# Antibody Fv variants against a RovC-like DNA binding domain

The target is a T6SS transcription factor RovC-like DNA binding domain-containing protein from Alphaproteobacteria.

Target sequence (residues written without a prefix): MAKPQFLDEPPQDQQLTSYDREHMALYLRLLDAHRDGADWREAVQILFKLDPAVDPERCRKVHDAHLARAQWMTEHGYRELLGRDRPG

Starting Fv (H: for heavy, L: for light, each chain numbered sequentially): VH: QVQLVQSGAEVKKPGSSVKVSCKASGGTFKSYAFHWVRQAPGQGLEWMGGIIVRSGTTDYNQRFKGRVTITADESTSTAYMELSSLRSEDTAVYYCARSENSSLEASDNLYWGQGTLVTVSS VL: DIVMTQTPLSLSVTPGQPASISCRSSQSLLRLGFANNLHWYLQKPGQSPQLLIYFASLRASGVPDRFSGSGSGTDFTLKISRVEAEDVGVYYCMQLLQVPLTFGQGTKLEIK

Here is the predicted structure of the unmutated complex.
Amino acid sequence: MAKPQFLDEPPQDQQLTSYDREHMALYLRLLDAHRDGADWREAVQILFKLDPAVDPERCRKVHDAHLARAQWMTEHGYRELLGRDRPG
Amino acid sequence: QVQLVQSGAEVKKPGSSVKVSCKASGGTFKSYAFHWVRQAPGQGLEWMGGIIVRSGTTDYNQRFKGRVTITADESTSTAYMELSSLRSEDTAVYYCARSENSSLEASDNLYWGQGTLVTVSS
Amino acid sequence: DIVMTQTPLSLSVTPGQPASISCRSSQSLLRLGFANNLHWYLQKPGQSPQLLIYFASLRASGVPDRFSGSGSGTDFTLKISRVEAEDVGVYYCMQLLQVPLTFGQGTKLEIK
Repeated sequence: MAKPQFLDEPPQDQQLTSYDREHMALYLRLLDAHRDGADWREAVQILFKLDPAVDPERCRKVHDAHLARAQWMTEHGYRELLGRDRPG
Repeated sequence: QVQLVQSGAEVKKPGSSVKVSCKASGGTFKSYAFHWVRQAPGQGLEWMGGIIVRSGTTDYNQRFKGRVTITADESTSTAYMELSSLRSEDTAVYYCARSENSSLEASDNLYWGQGTLVTVSS
Repeated sequence: DIVMTQTPLSLSVTPGQPASISCRSSQSLLRLGFANNLHWYLQKPGQSPQLLIYFASLRASGVPDRFSGSGSGTDFTLKISRVEAEDVGVYYCMQLLQVPLTFGQGTKLEIK
């Protein structure tokens, strides 16, 4: 599998972005890890292939930003609030 | 890159067993789950079972009534499926498929091997 | 078990014309409020299945934009806006949400 490219923070938007669509599996796995009570260090190492011992502040930021976006998606995510775009 | 290479075609007699191998490359073998899916000539796909490599946990389709055994060998990065008490209706192409996660459920994609034709001639 | 029902089972299409394939599941495939675990694969003659669409609507890498997927919950559709000769094969919807993994019966696409 090719390494996923990721940003330190997902782009913020009221609609699903192209970044969100390309990282759907990542978001789902973050949500599963969170619900299971996994340590964020383990999650970032497994899911982003980052070493939290090397740069813990960046790793925490990457983890938290993506988890927050994934949580937003569970509440709002794949539909435009204004009806401009539709998934698929 | 993920690559799954399966063992070659086999011709078997009814009542015997077949063991198909699936050698994986790309990624860490222990981190994945493997599924076996078969396809009879001109027919659709049928899930046979799977294995979580790290734990050795298996799950099987009950339609095979215990005739299927799925194993994995970490030292050779190879998954195996053995089907016993072969019948003519077991003639099919047998595929191995690897998930991206370490679970048999909630997968987003399967990476498929090239398939192994098993012919059971009466 | 989740039953996957695909219609039609066969299509014969003139090149350049659209095609549409329906897939229905006996249970909702929606996960966590936003992710439909419904995937479309194409099996070309003599080949293993290859991913076209994942999570109902997302095109896999390298898949032309004439392929699109839609739907949610239990009802899903694959559309090909303009069928080409290389699109020949059998299309399957697959749920990878829970074991046993289950698949639609397949839709064979042929060129007239």

All structures and binding changes here come from a model's prediction of each variant's interface, not from measurement.

## L:A35L

L:A35L ranks far worse than the starting design. In CDR-L1, the alanine rests against target L28, whereas the leucine variant cannot be placed on the target with confidence. A likely reading is that the site has little room for a larger side chain.

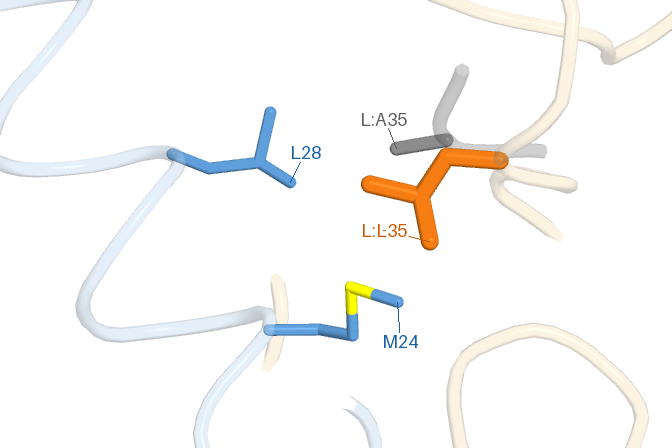
L:A35L with target M24 and L28, showing the old side chain in gray, the new one in orange and target residues in blue. Only one of the repeated predictions is pictured each time, with dashes for its possible hydrogen bonds; a bond that most other predictions lack is treated as absent in the text.

## L:N37L

L:N37L is predicted to improve binding, and this variant becomes the incumbent. The CDR-L1 asparagine has no consistent target contact, while leucine just reaches target L28. The contact is light, but a nonpolar neighbor may suit L28 better than a polar amide does.

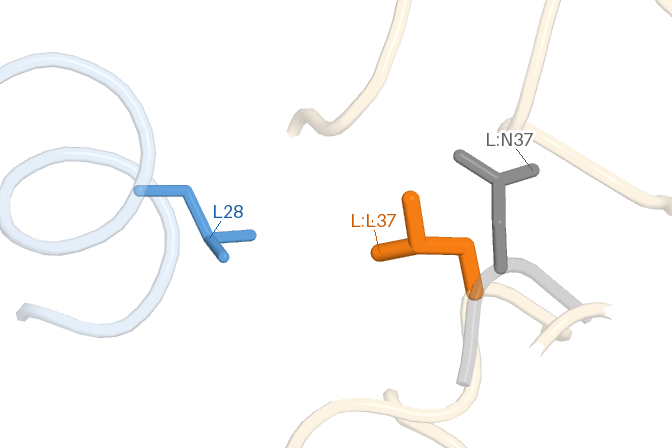
L:N37L beside target L28.

## H:S107W

H:S107W leaves predicted binding about the same and is not kept. The CDR-H3 serine makes no lasting contact, whereas tryptophan lies against target L28 and R29. Hydrogen bonds also appear from H:S103 to target R29 and from L:S57 to the backbone of target L81. The contacts do not explain why these additions bring no gain.

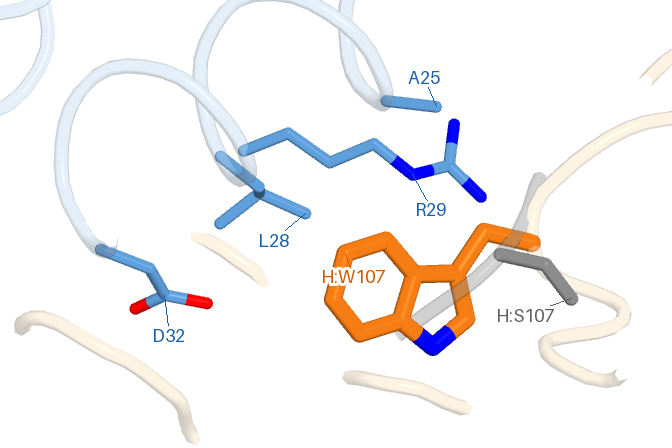
H:S107W with target A25, L28, R29 and D32.

## L:F34M

L:F34M is expected to hurt, so the incumbent stands. This CDR-L1 phenylalanine nestles among target M24, L28, L31, M73, T74 and Y78. Methionine keeps M24, L28 and M73 and adds Y27, but loses L31, T74 and Y78. Although also hydrophobic, its slender, flexible chain probably fills the patch less well than a broad ring.

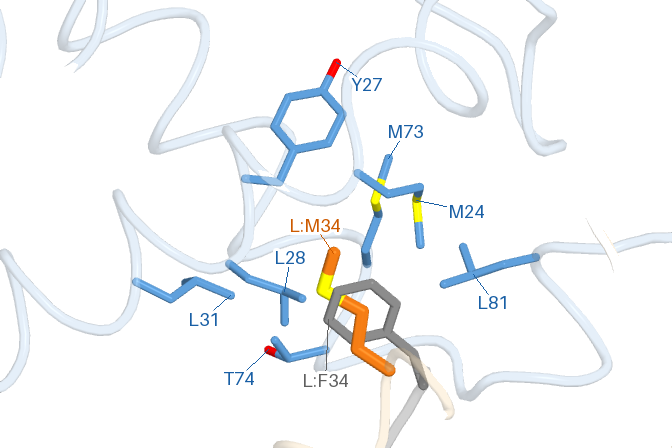
L:F34M among target M24, Y27, L28, L31, M73, T74 and L81.

## H:S102G

With H:S102G, the design ranks about level with the incumbent, which stays. The CDR-H3 serine only grazes target R29 and I46, and glycine gives up those contacts. The hydroxyl side chain appears to contribute little.

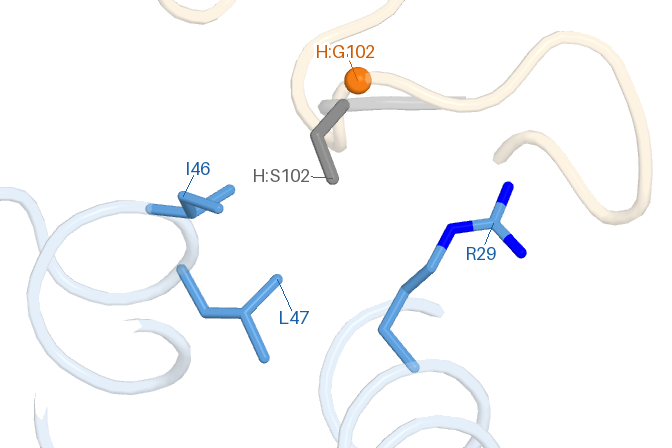
H:S102G with target R29, I46 and L47.

## L:F34E

L:F34E is predicted to destabilize the complex severely and is dropped. Phenylalanine sits in the largely nonpolar patch around target M24, L28 and M73, but with glutamate no reliable binding arrangement emerges. Stripping water from a carboxylate to bury it there would probably be costly.

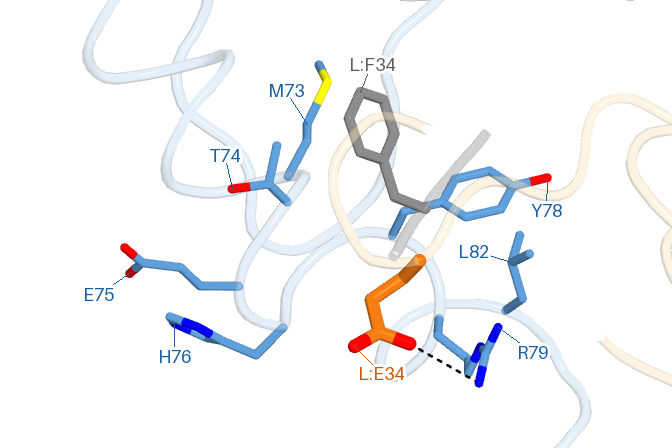
L:F34E with target M73, T74, E75, H76, Y78, R79 and L82.

## L:R31F

L:R31F ranks far worse and is set aside. The CDR-L1 arginine forms a salt bridge with target D32, despite lying near the like-charged target R35. The phenylalanine variant's placement is too uncertain to assign contacts. Pairing with D32 seems to matter more than any relief from repulsion by R35.

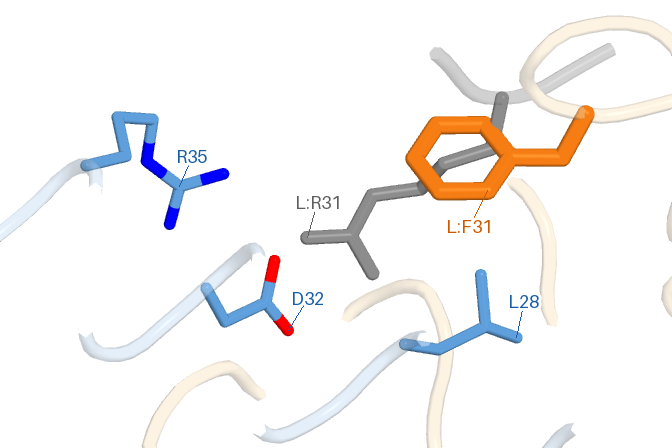
L:R31F with target L28, D32 and R35.

## H:E100D

Little changes in predicted binding with H:E100D, and the incumbent keeps its glutamate. That CDR-H3 residue forms a salt bridge with target K49, while the shorter aspartate holds no consistent contact. This particular bridge appears dispensable, as ion pairs exposed to water often are.

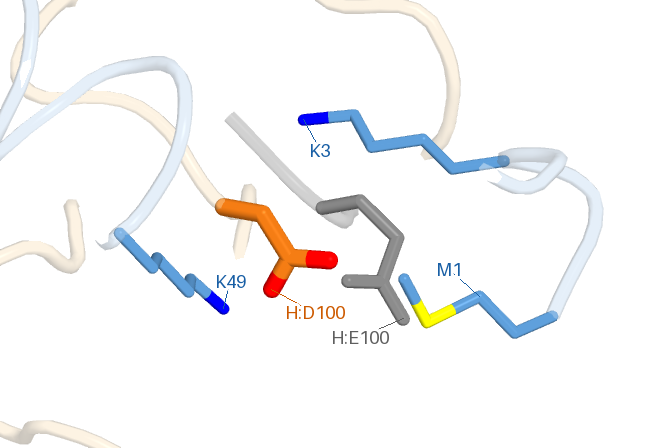
H:E100D with target M1, K3 and K49.

## L:F34R

L:F34R is predicted to impair binding greatly and is not carried forward. The ring that lies against target M24, L28, L31 and their neighbors is gone, and the model cannot settle on a complex. Since glutamate fares similarly, the patch seems to disfavor charge of either sign.

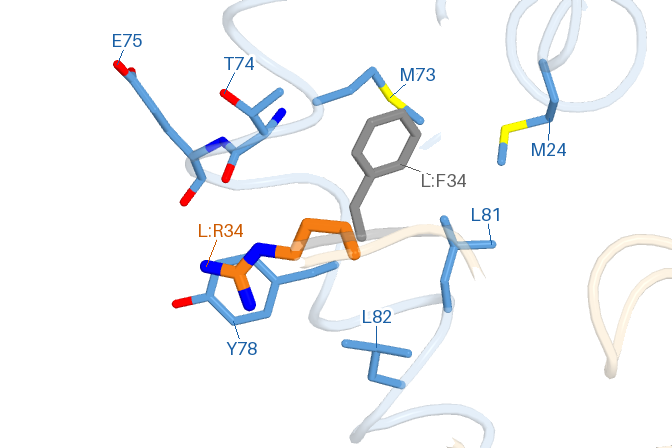
L:F34R laid onto the earlier design's pose, with target residues including M24, M73, T74, Y78 and L81.

## L:F55K

L:F55K is expected to hurt badly, leaving the incumbent in place. In CDR-L2, the phenylalanine covers target M24 and L28, which L:F34 also contacts. Lysine yields no trustworthy pose, plausibly because it puts a charge where that hydrophobic helix face favors a nonpolar partner.

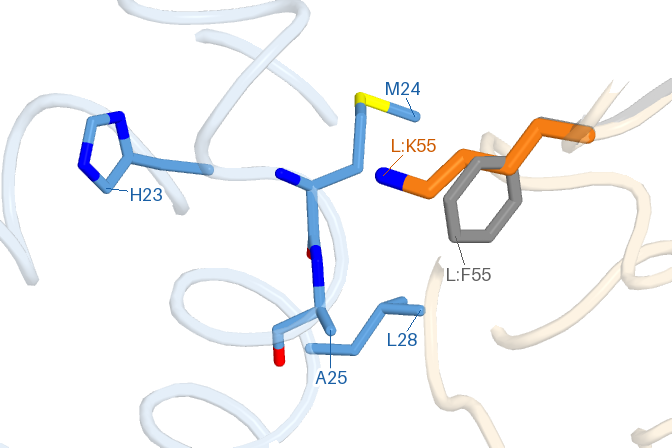
L:F55K laid onto the earlier design's pose, with target H23, M24, A25 and L28.

## L:L32H

L:L32H is predicted to boost binding substantially and joins L:N37L in the incumbent. The CDR-L1 leucine contacts target L31. Histidine keeps that contact, adds target L28 and forms a hydrogen bond to target D32. Elsewhere, L:R31 now leans on target L28, and L:S57 hydrogen-bonds to the backbone of target L81. A flat ring with polar nitrogens probably suits this spot because hydrophobic surface meets an acidic side chain here.

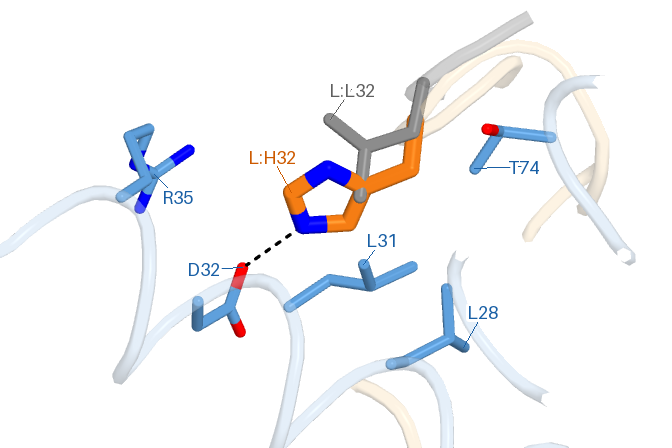
L:L32H with target L28, L31, D32, R35 and T74.

## H:S102D

Adding H:S102D is predicted to stabilize the complex, and the mutation is carried forward. Where serine merely brushes target R29, aspartate forms salt bridges with target R29 and K49, although H:D108 loses its packing against target A25. Given that glycine makes little difference here, the gain likely comes from adding a complementary charge rather than from removing serine.

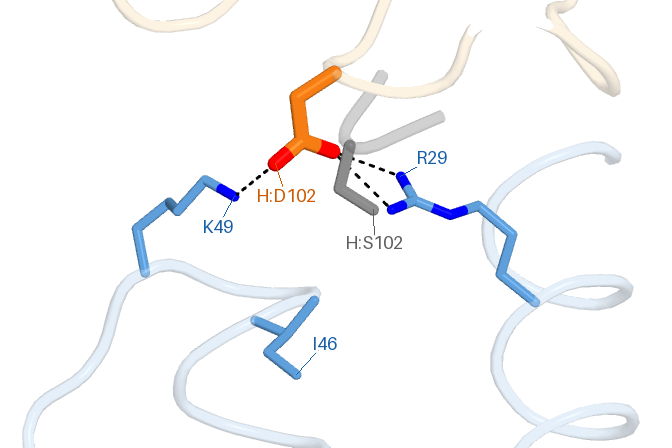
H:S102D with target R29, I46 and K49, the old binder laid onto the new pose.

## L:L58V

L:L58V is predicted to diminish binding sharply and is rejected. The CDR-L2 leucine spans target R21, M24 and L81, but valine reaches only R21. Framework residue L:Y54 also stops packing against R21, and target K49 loses both its salt bridge with H:D102 and its proximity to the like-charged H:R54. Valine is nonpolar too, so its shorter reach is the likely problem, perhaps with a shift in how the Fv sits.

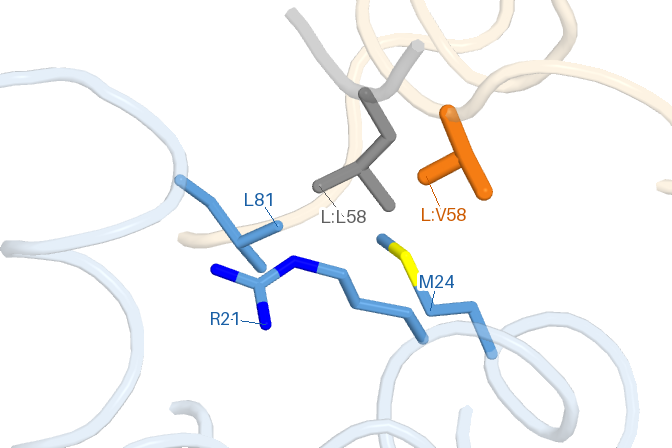
L:L58V with target R21, M24 and L81.

## L:L96G

The L:L96G variant ranks worse, so leucine stays. Neither residue at this CDR-L3 position contacts the target consistently, yet H:D108 loses a hydrogen bond to the backbone of target A25. Direct contacts do not explain the result, though leucine may support the neighboring loops in a way glycine cannot.

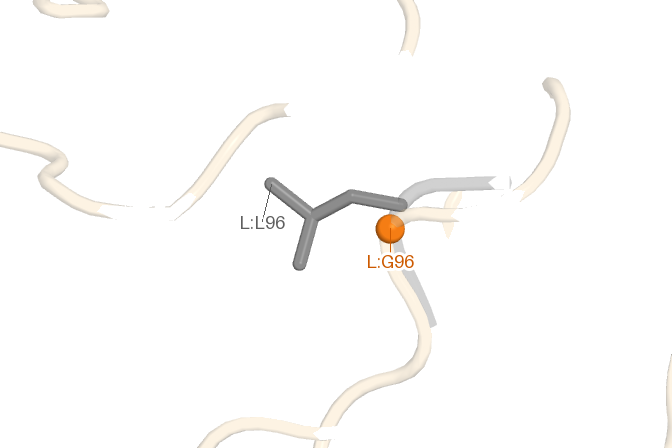
L:L96G, with no target residue close enough to be drawn.

## H:S107R

H:S107R is predicted to impair binding and is not adopted. Serine and arginine both just skim target A25, but the variant loses the H:D108 hydrogen bond to the A25 backbone and the L:Y54 packing against target R21. Tryptophan is tolerated here in an earlier incumbent, so size alone is an unlikely cause. Positive charge in the vicinity of target R29 may contribute, although the contacts show no direct repulsion.

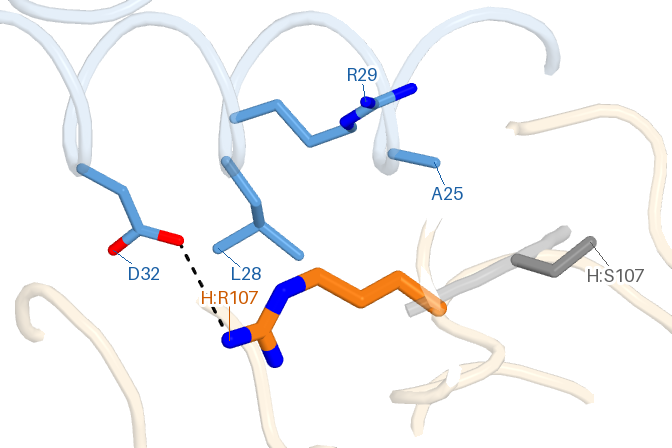
H:S107R with target A25, L28, R29 and D32.

## L:H32S

L:H32S is expected to hurt, and histidine is retained. Serine makes only glancing contact with target L28, L31 and T74, in place of histidine's firmer packing and its hydrogen bond to target D32. The salt bridge from H:D102 to target K49 also disappears. Polarity alone seems insufficient, probably because serine is too short to reach D32 or fill the space.

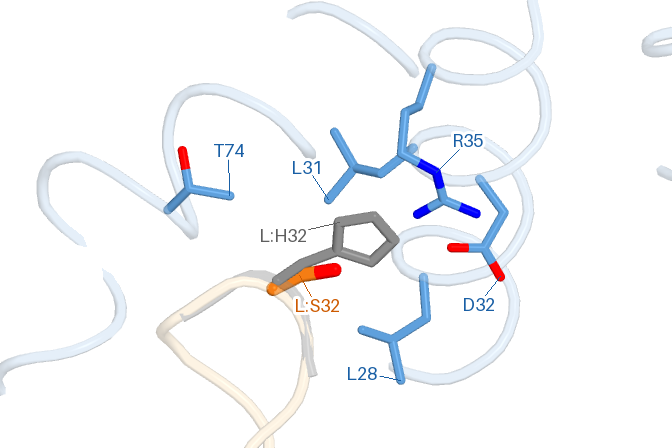
L:H32S with target L28, L31, D32, R35 and T74.

## Final design: L:N37L + L:L32H + H:S102D

The best design overall carries L:N37L + L:L32H + H:S102D. It ranks far better than the start, and its interface is predicted with confidence.

Final sequence: VH: QVQLVQSGAEVKKPGSSVKVSCKASGGTFKSYAFHWVRQAPGQGLEWMGGIIVRSGTTDYNQRFKGRVTITADESTSTAYMELSSLRSEDTAVYYCARSENDSLEASDNLYWGQGTLVTVSS VL: DIVMTQTPLSLSVTPGQPASISCRSSQSLLRHGFANLLHWYLQKPGQSPQLLIYFASLRASGVPDRFSGSGSGTDFTLKISRVEAEDVGVYYCMQLLQVPLTFGQGTKLEIK

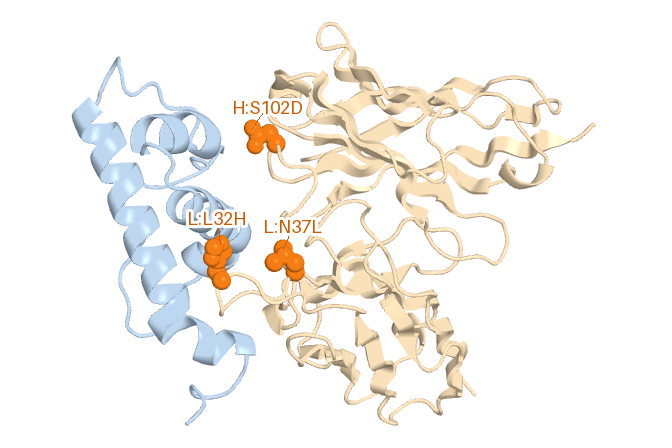
The whole final complex, with the target in pale blue, the binder in pale orange and the side chains that differ from the start as orange spheres.

## What the predictions favor

The predictions favor a light chain that covers the target's hydrophobic surface around M24, L28 and L31. That means aromatic rings at L:F34 and L:F55, a small residue at L:A35, a nonpolar one at L:L37, and the full reach of L:L58 toward target M24 and L81.

Around this core, they favor matched polar partners. L:R31 and L:H32 engage target D32 while also packing against the helix, and an acidic side chain at H:D102 pairs with target R29 and K49.

Changes to avoid are charge or methionine in place of L:F34, lysine at L:F55, loss of the L:R31 salt bridge, added bulk at L:A35, smaller residues at L:H32 or L:L58, and arginine at H:S107. L:L96 is also worth keeping despite its lack of direct contact. Extra contacts alone, as with H:S107W, need not improve predicted binding.